# Side-chain replacements in a minibinder against a Rhodospirillales hemerythrin family protein

The starting design is a helical minibinder of 63 residues that has no reliably predicted position on its target, a hemerythrin family protein from Rhodospirillales. All structures and binding outcomes described here are computed, and none comes from an experiment.

Target sequence: MRAKLDWEAWSDDLSVGIAAIDDDHRGILDLIAHLHEAYDSDHGTDAVRLAVGRIAAYAETHFQREERMLLLAGYPYLIQHRARHDAFRAYVANIVMGASPLPEVGELLSWLVDWWVGHIGTEDKQYRDHVQSRPDAVAAIDS

Starting binder sequence: MTAEEARRQIARARDPRVRRILERLYELLREQDRLYEAGYSKGEIRLLRRAIFIHEINLRVAQ

A model of the two together, with the target as the first chain:
């Protein structure tokens, strides 16, 4: 009998150097991966909306933490960063509220992945040097 | 992606970070192929499939 294989699911290359934010990103990507697994299992429309709702709630907690950190740090591009959060908020709200037909689940997944890749890989790394010079702001969101 | 696609991309990769992610993906995808050949279902290997999915995202971030 072969032993259970260890699979690394997270890479330090995704880190922005702030543990609470890295934990948020890990949790959100895990929820998106779970939505992908649910799609793979041919779940119905209600299950997809529920999974997106979980992503949205987790992401909102993350956005509030990140926006508070950037505010306390005096990050000069906070308004632009928040505007990107607002685009995510609007997109997921439309899906969760059921106001439109659910997009094809593959397109939904692509949108979520593209948005989060851009968020982690570009937007959050842009504030890293600024925030690291302000450890009081980082400490304030550590909880 | 497939294991064959990962192998081809490894051969062309110039960025060490990208190459490292691709090599890990190749290992995971080969294991998925072996498990499917052994008769495992998607549900039985869901943790492996989750790891593949996350590494595909890591690759996109690195590129």
């Amino acid at each position: 009998m072969r032993a259970k294989l260890d699979w690394e699911a997270w890479s330090d290359d995704l880190s922005v150097g702030i543990a609470a934010i890295d934990d948020d990103h890990r949790g959100i990507l895990d929820l998106i991966a779970h939505l992908h697994e649910a799609y793979d299992s041919d779940h119905g429309t209600d299950a997809v909306r529920l999974a997106v709702g979980r992503i949205a709630a987790y992401a909102e907690t993350h956005f509030q933490r990140e926006e508070r950190m950037l505010l306390l740090a005096g990050y000069p591009y906070l308004i632009q960063h928040r505007a990107r959060h607002d685009a995510f908020r609007a997109y997921v709200a439309n899906i969760v509220m059921g106001a439109s037909p659910l997009p094809e689940v593959g397109e939904l997944l692509s949108w979520l992945v593209d948005w989060w890749v851009g968020h982690i890989g570009t937007e959050d790394k842009q504030y890293r040097d600024h925030v690291q010079s302000r450890p009081d702001a980082v400490a304030a969101i550590d909880s | 992606m497939t294991a064959e696609e990962a192998r081809r991309q490894i051969a062309r990769a110039r960025d060490p970070r990208v190459r490292r992610i691709l090599e890990r993906l190749y290992e995971l995808l080969r294991e998925q192929d072996r498990l499917y050949e052994a008769g495992y279902s998607k549900g039985e290997i869901r943790l492996l499939r989750r790891a593949i999915f996350i590494h595909e995202i890591n690759l996109r971030v690195a590129q």

Each variant is made from, and compared with, the best design so far, called the template. Target residues are always labelled as such, and all others belong to the binder.

## 1. L47->P

L47->P outperforms the starting design in silico and becomes the template. The binder now takes a defined position, with P47 in helix 3 resting against target W7. A proline ring can stack on an indole and also restricts the backbone, although the contact alone does not show why it does better than leucine here.

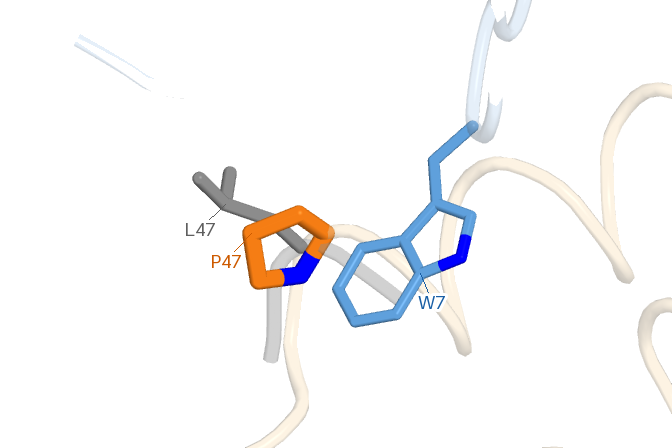
L47->P beside target W7, with the old side chain in gray, the new one in orange and target residues in blue. Here and below, any dashes link polar atoms that lie close in one sampled model; a bond that most other predictions lack is treated as absent in the text.

## 2. R50->Y/R60->Q

R50->Y/R60->Q underperforms the template by a wide computed margin. In the template's helix 3, R50 lies against target A33, H34 and E37 and hydrogen-bonds to that histidine, while R60 forms a salt bridge with target D114 and touches target V117. The variant cannot be placed reliably. Removing positive charge near acidic target residues is a plausible cause, but the two replacements are not separated.

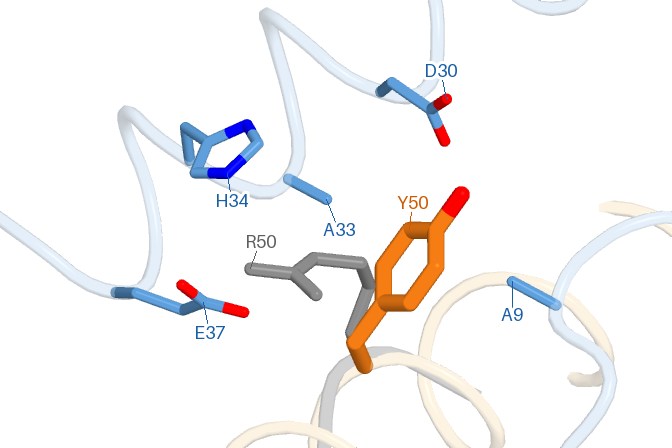
R50->Y overlaid on the earlier design's pose, near target A33, H34 and E37.

## 3. R50->Q/R60->Y

With R50->Q/R60->Y, the design again greatly underperforms in silico and loses its defined position. Glutamine and tyrosine can both donate hydrogen bonds, but neither reproduces the charge that pairs R60 with target D114. At least one of the arginines appears to be important.

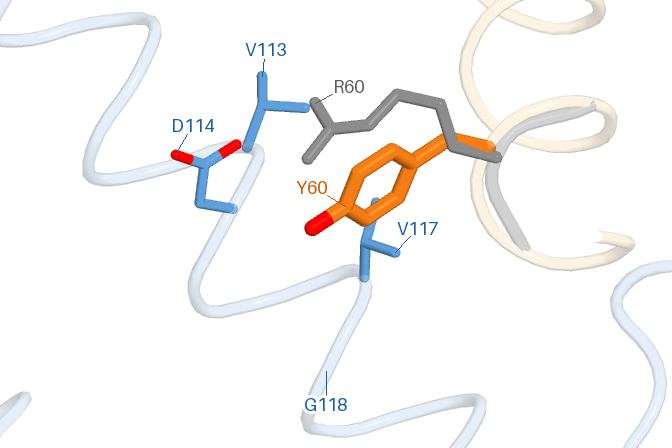
R60->Y superimposed on the earlier design's pose, with target V113, D114, V117 and G118.

## 4. I21->E/R50->F

The I21->E/R50->F variant underperforms the template in silico, and its placement is uncertain. I21 in helix 2 touches target D13, so a glutamate there may be repelled. Phenylalanine at position 50 cannot keep the hydrogen bond to target H34. Either replacement could account for the decline.

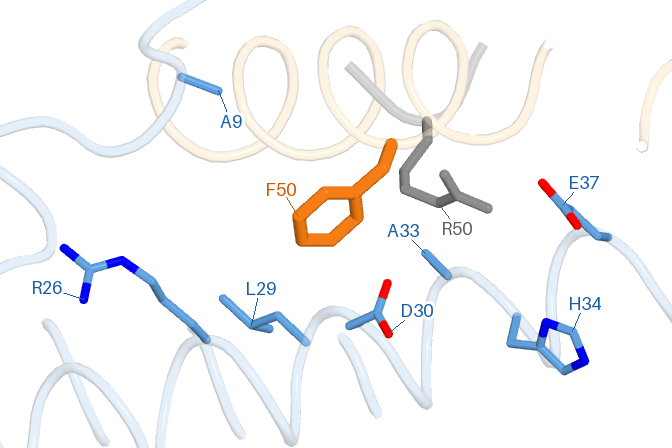
R50->F among target residues including D30, A33, H34 and E37.

## 5. N58->D

On its own, N58->D underperforms heavily in silico. N58 in helix 3 sits against target L14, whereas the aspartate variant finds no dependable binding mode. The two side chains are nearly the same size, which suggests that negative charge is poorly tolerated beside this nonpolar residue.

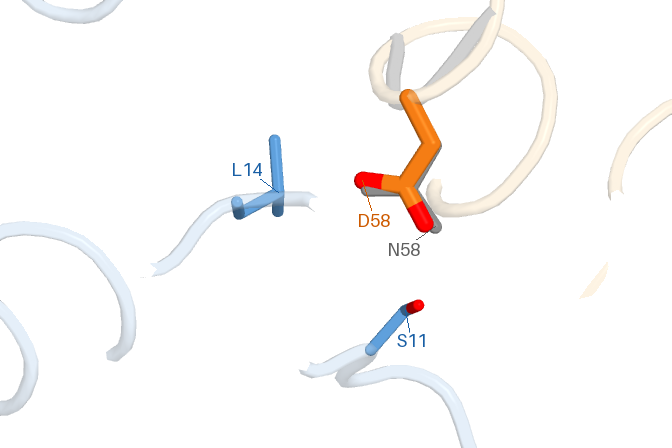
N58->D laid onto the earlier design's pose, beside target S11 and L14.

## 6. P47->L/L48->F

P47->L/L48->F underperforms in the computed comparison. P47 and L48 both contact target W7 in the template, and replacing them leaves the binder without a settled position. The loss of proline, the greater bulk of phenylalanine or both may disturb the fit around the indole.

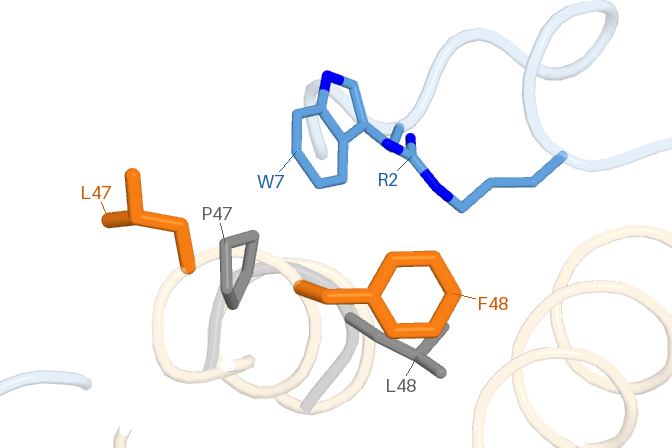
P47->L/L48->F with target R2 and W7.

## 7. K42->P

K42->P performs about level with the template in silico and is not carried forward. K42 in helix 3 only grazes target D40, and proline makes no persistent target contact. Elsewhere, F53 loses its packing against target V113. The lysine seems to contribute little to the interface.

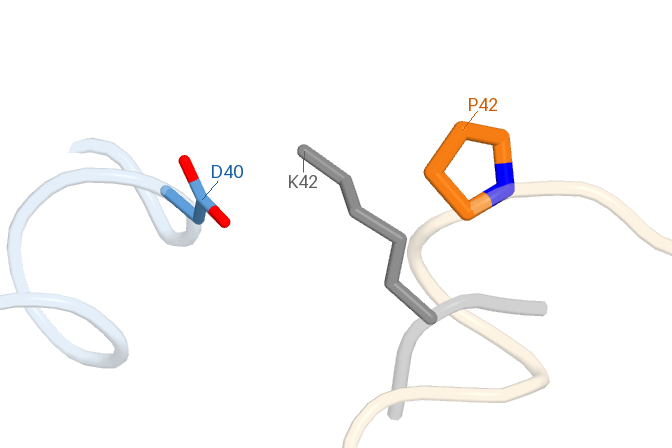
K42->P near target D40.

## 8. E27->R/P47->L

In silico, E27->R/P47->L roughly matches the template, which is retained. Position 27 in helix 2 has no lasting target contact with either side chain. L47 lies against target W7 as proline does, while F53 loses contact with target V113. Proline is therefore not essential at position 47, at least alongside R27, and the contacts do not explain why leucine fares better here than in the starting design.

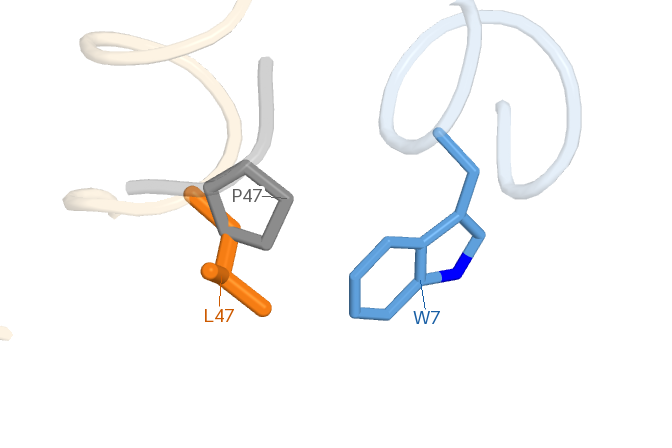
P47->L against target W7.

## 9. H55->W/N58->Y

H55->W/N58->Y outperforms the template in silico, and both helix 3 replacements are kept. Where N58 reaches only target L14, Y58 lies against target W10, L14 and L29. Position 55 trades packing on target A9 for glancing contact with target D6 and W10, and I57 gains contact with target W116. Broader coverage of nonpolar surface by tyrosine is a reasonable explanation, although neither replacement is tested alone.

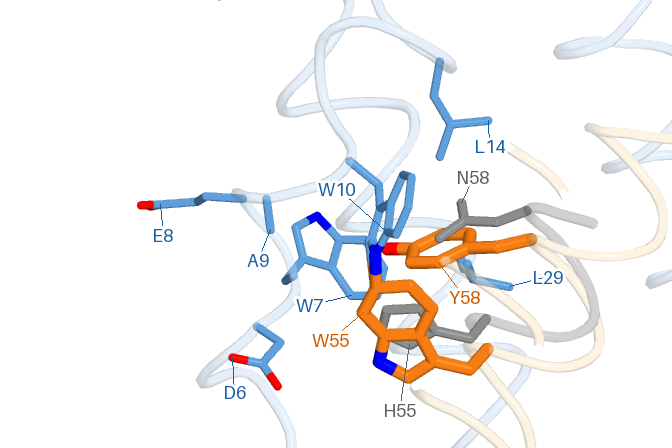
H55->W/N58->Y with target residues including D6, A9, W10, L14 and L29.

## 10. I57->G

The I57->G variant outperforms in silico and takes over as the template. I57 in helix 3 packs against target L29, V113 and W116, whereas glycine only brushes target V113 and D114, and the binder shifts. E31 and L35 of helix 2 now meet target W7, and R50 gains packing against target H34. In exchange, I54 parts from target L29, Y58 from target W10 and R60 from target V117. Removing the branched side chain may let the helices settle into a better overall fit.

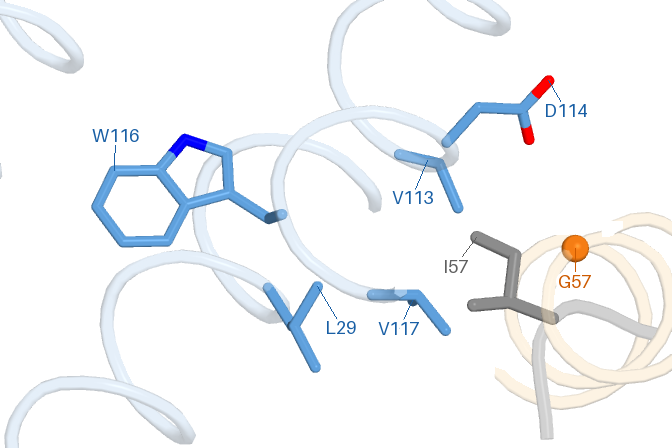
I57->G with target L29, V113, D114, W116 and V117.

## 11. R60->Y

R60->Y severely underperforms the template in silico. The arginine forms a salt bridge with target D114, and with tyrosine the binder has no well-defined placement. This single replacement suggests that the charge pair helps to anchor the end of helix 3.

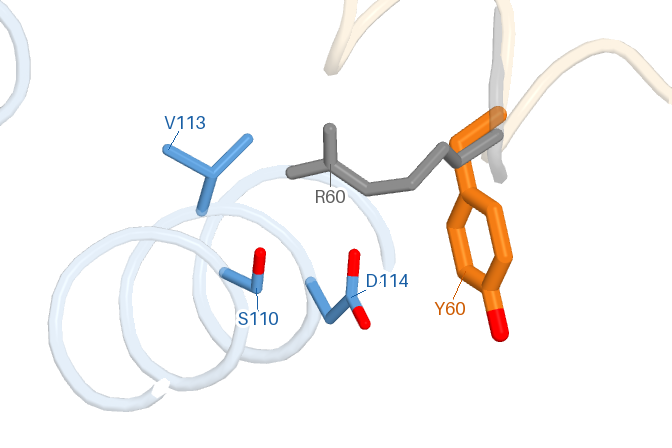
R60->Y beside target S110, V113 and D114.

## 12. R46->A

With R46->A, the design outperforms in silico, and the alanine is carried forward. R46 in helix 3 packs against target E37, pairs with its charge and hydrogen-bonds to its backbone, while alanine scarcely reaches it. R50 stops packing against target E37 but has a salt bridge to it in the new template, and R34 comes close to the like-charged target R2. These mostly unfavorable-looking changes do not explain the gain.

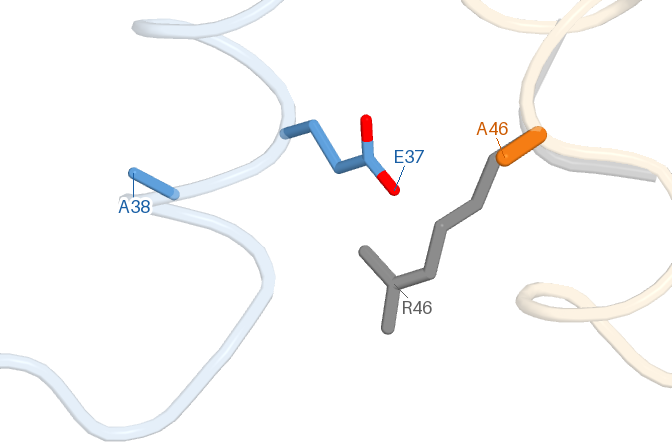
R46->A next to target E37 and A38.

## 13. L35->V

L35->V underperforms by a large margin in silico. L35 in helix 2 rests on target W7, but valine keeps no stable target contact, and R24 loses its hydrogen bond to the backbone of target D6. Valine is shorter and less suited to a helix, so it probably holds helix 2 against the target less well.

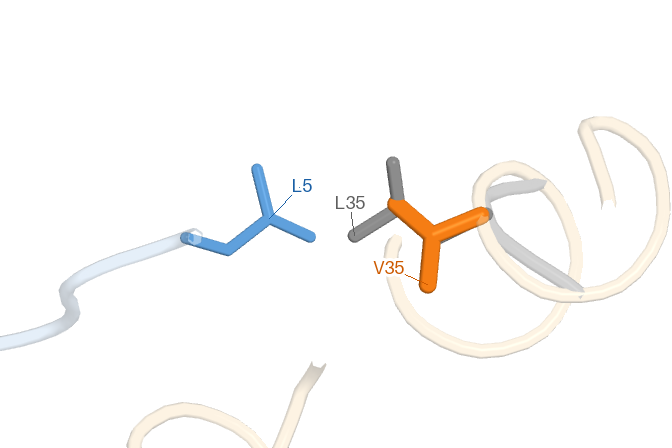
L35->V near target L5, with the old binder laid onto the new pose.

## 14. R49->Y

In the computed comparison, R49->Y greatly underperforms the template. A salt bridge from helix 3 to target D40 gives way to tyrosine packing on target H36. R24 also loses its hydrogen bond to the target D6 backbone, and F53 comes away from target A33. The new aromatic contact apparently cannot compensate for these losses.

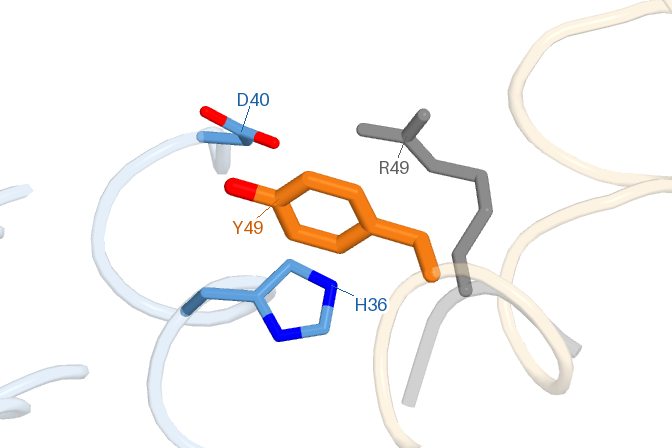
R49->Y with target H36 and D40.

## 15. A51->I

The A51->I variant underperforms sharply in silico. A51 in helix 3 fits against target W7 and A9, and isoleucine keeps these contacts while adding target E8. However, W55 loses both its packing on target A9 and its hydrogen bond to that residue's backbone, and F53 leaves target A33. The larger side chain likely acts as a wedge between the helix and the target loop.

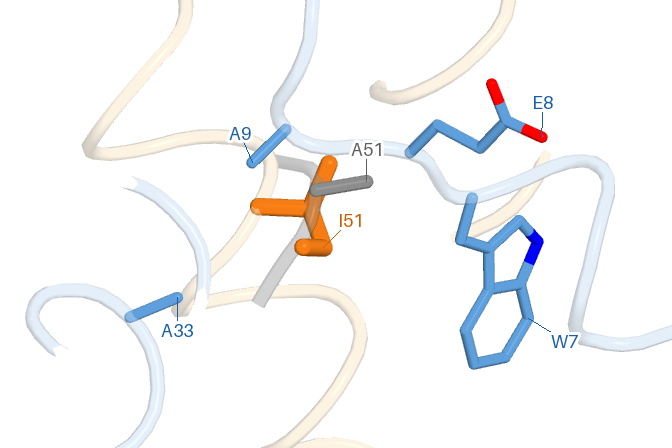
A51->I with target W7, E8, A9 and A33.

## 16. R60->E

R60->E leaves the design far underperforming the template in silico. The salt bridge to target D114 is no longer possible, and no trustworthy placement emerges. Glutamate may be repelled by the aspartate, but neutral tyrosine also fares badly here, so losing the arginine may be explanation enough.

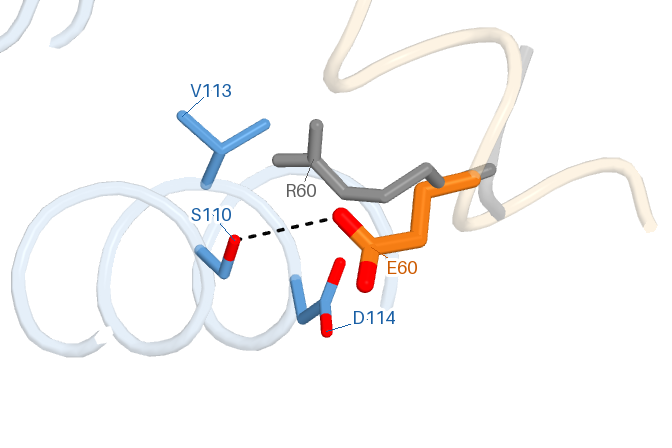
R60->E near target S110, V113 and D114.

## 17. R50->Y

Made alone, R50->Y strongly underperforms in silico. R50 lies across target A33 and H34 and forms a salt bridge with target E37, whereas the tyrosine variant cannot be positioned with confidence. The site appears to prefer a long, flexible, positive side chain, consistent with the earlier paired variants carrying tyrosine, glutamine or phenylalanine here.

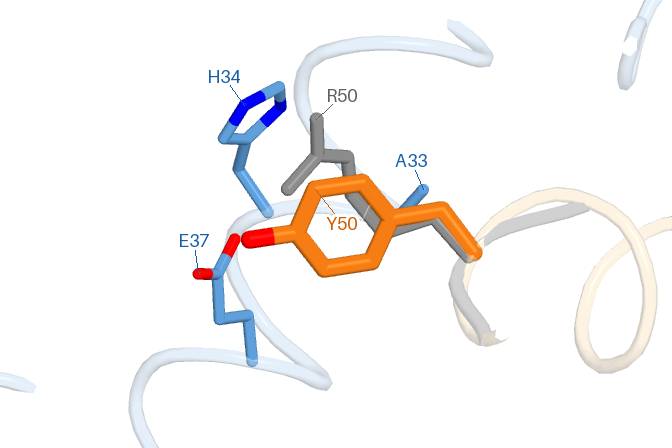
R50->Y overlaid on the earlier design's pose, with target A33, H34 and E37.

## The final design and what the target favors

The best design carries R46->A/L47->P/H55->W/I57->G/N58->Y. It far outperforms the starting design in silico, and its interface is predicted with confidence.

Final binder sequence: MTAEEARRQIARARDPRVRRILERLYELLREQDRLYEAGYSKGEIAPLRRAIFIWEGYLRVAQ

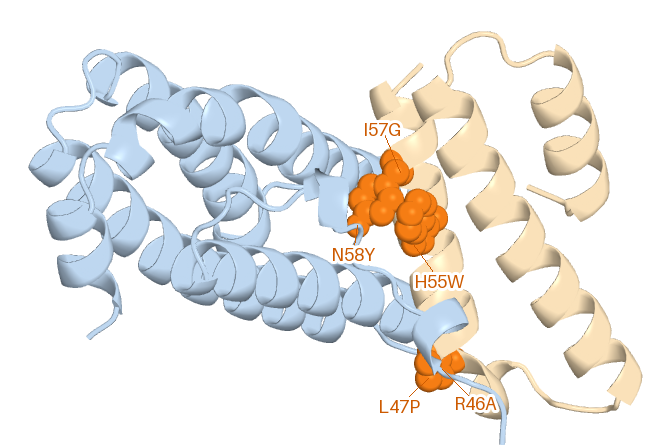
The whole final complex, with the target in pale blue, the binder in pale orange and side chains that differ from the start as orange spheres.

The predictions favor an interface carried mainly by helix 3, with arginines at positions 49, 50 and 60 paired with target D40, E37 and D114, respectively. Not every salt bridge is an asset, since alanine does better than arginine at position 46.

They also favor nonpolar packing around target W7, supplied by L35, P47, L48 and A51. Position 35 appears to need the reach of leucine, and position 51 a small side chain. Aromatic residues cover the neighboring surface. F53 meets target A33, H36, L109 and V113, while W55 and Y58, favored as a pair, hydrogen-bond to the backbone of the target loop spanning E8 to S11. Y58 also packs against target L14 and V117, and beside it glycine is preferred to isoleucine at position 57.

The changes predicted to be most harmful are aromatic or acidic replacements of R60, tyrosine in place of R49 or R50, negative charge at position 58, a shorter side chain at position 35 and added bulk at position 51.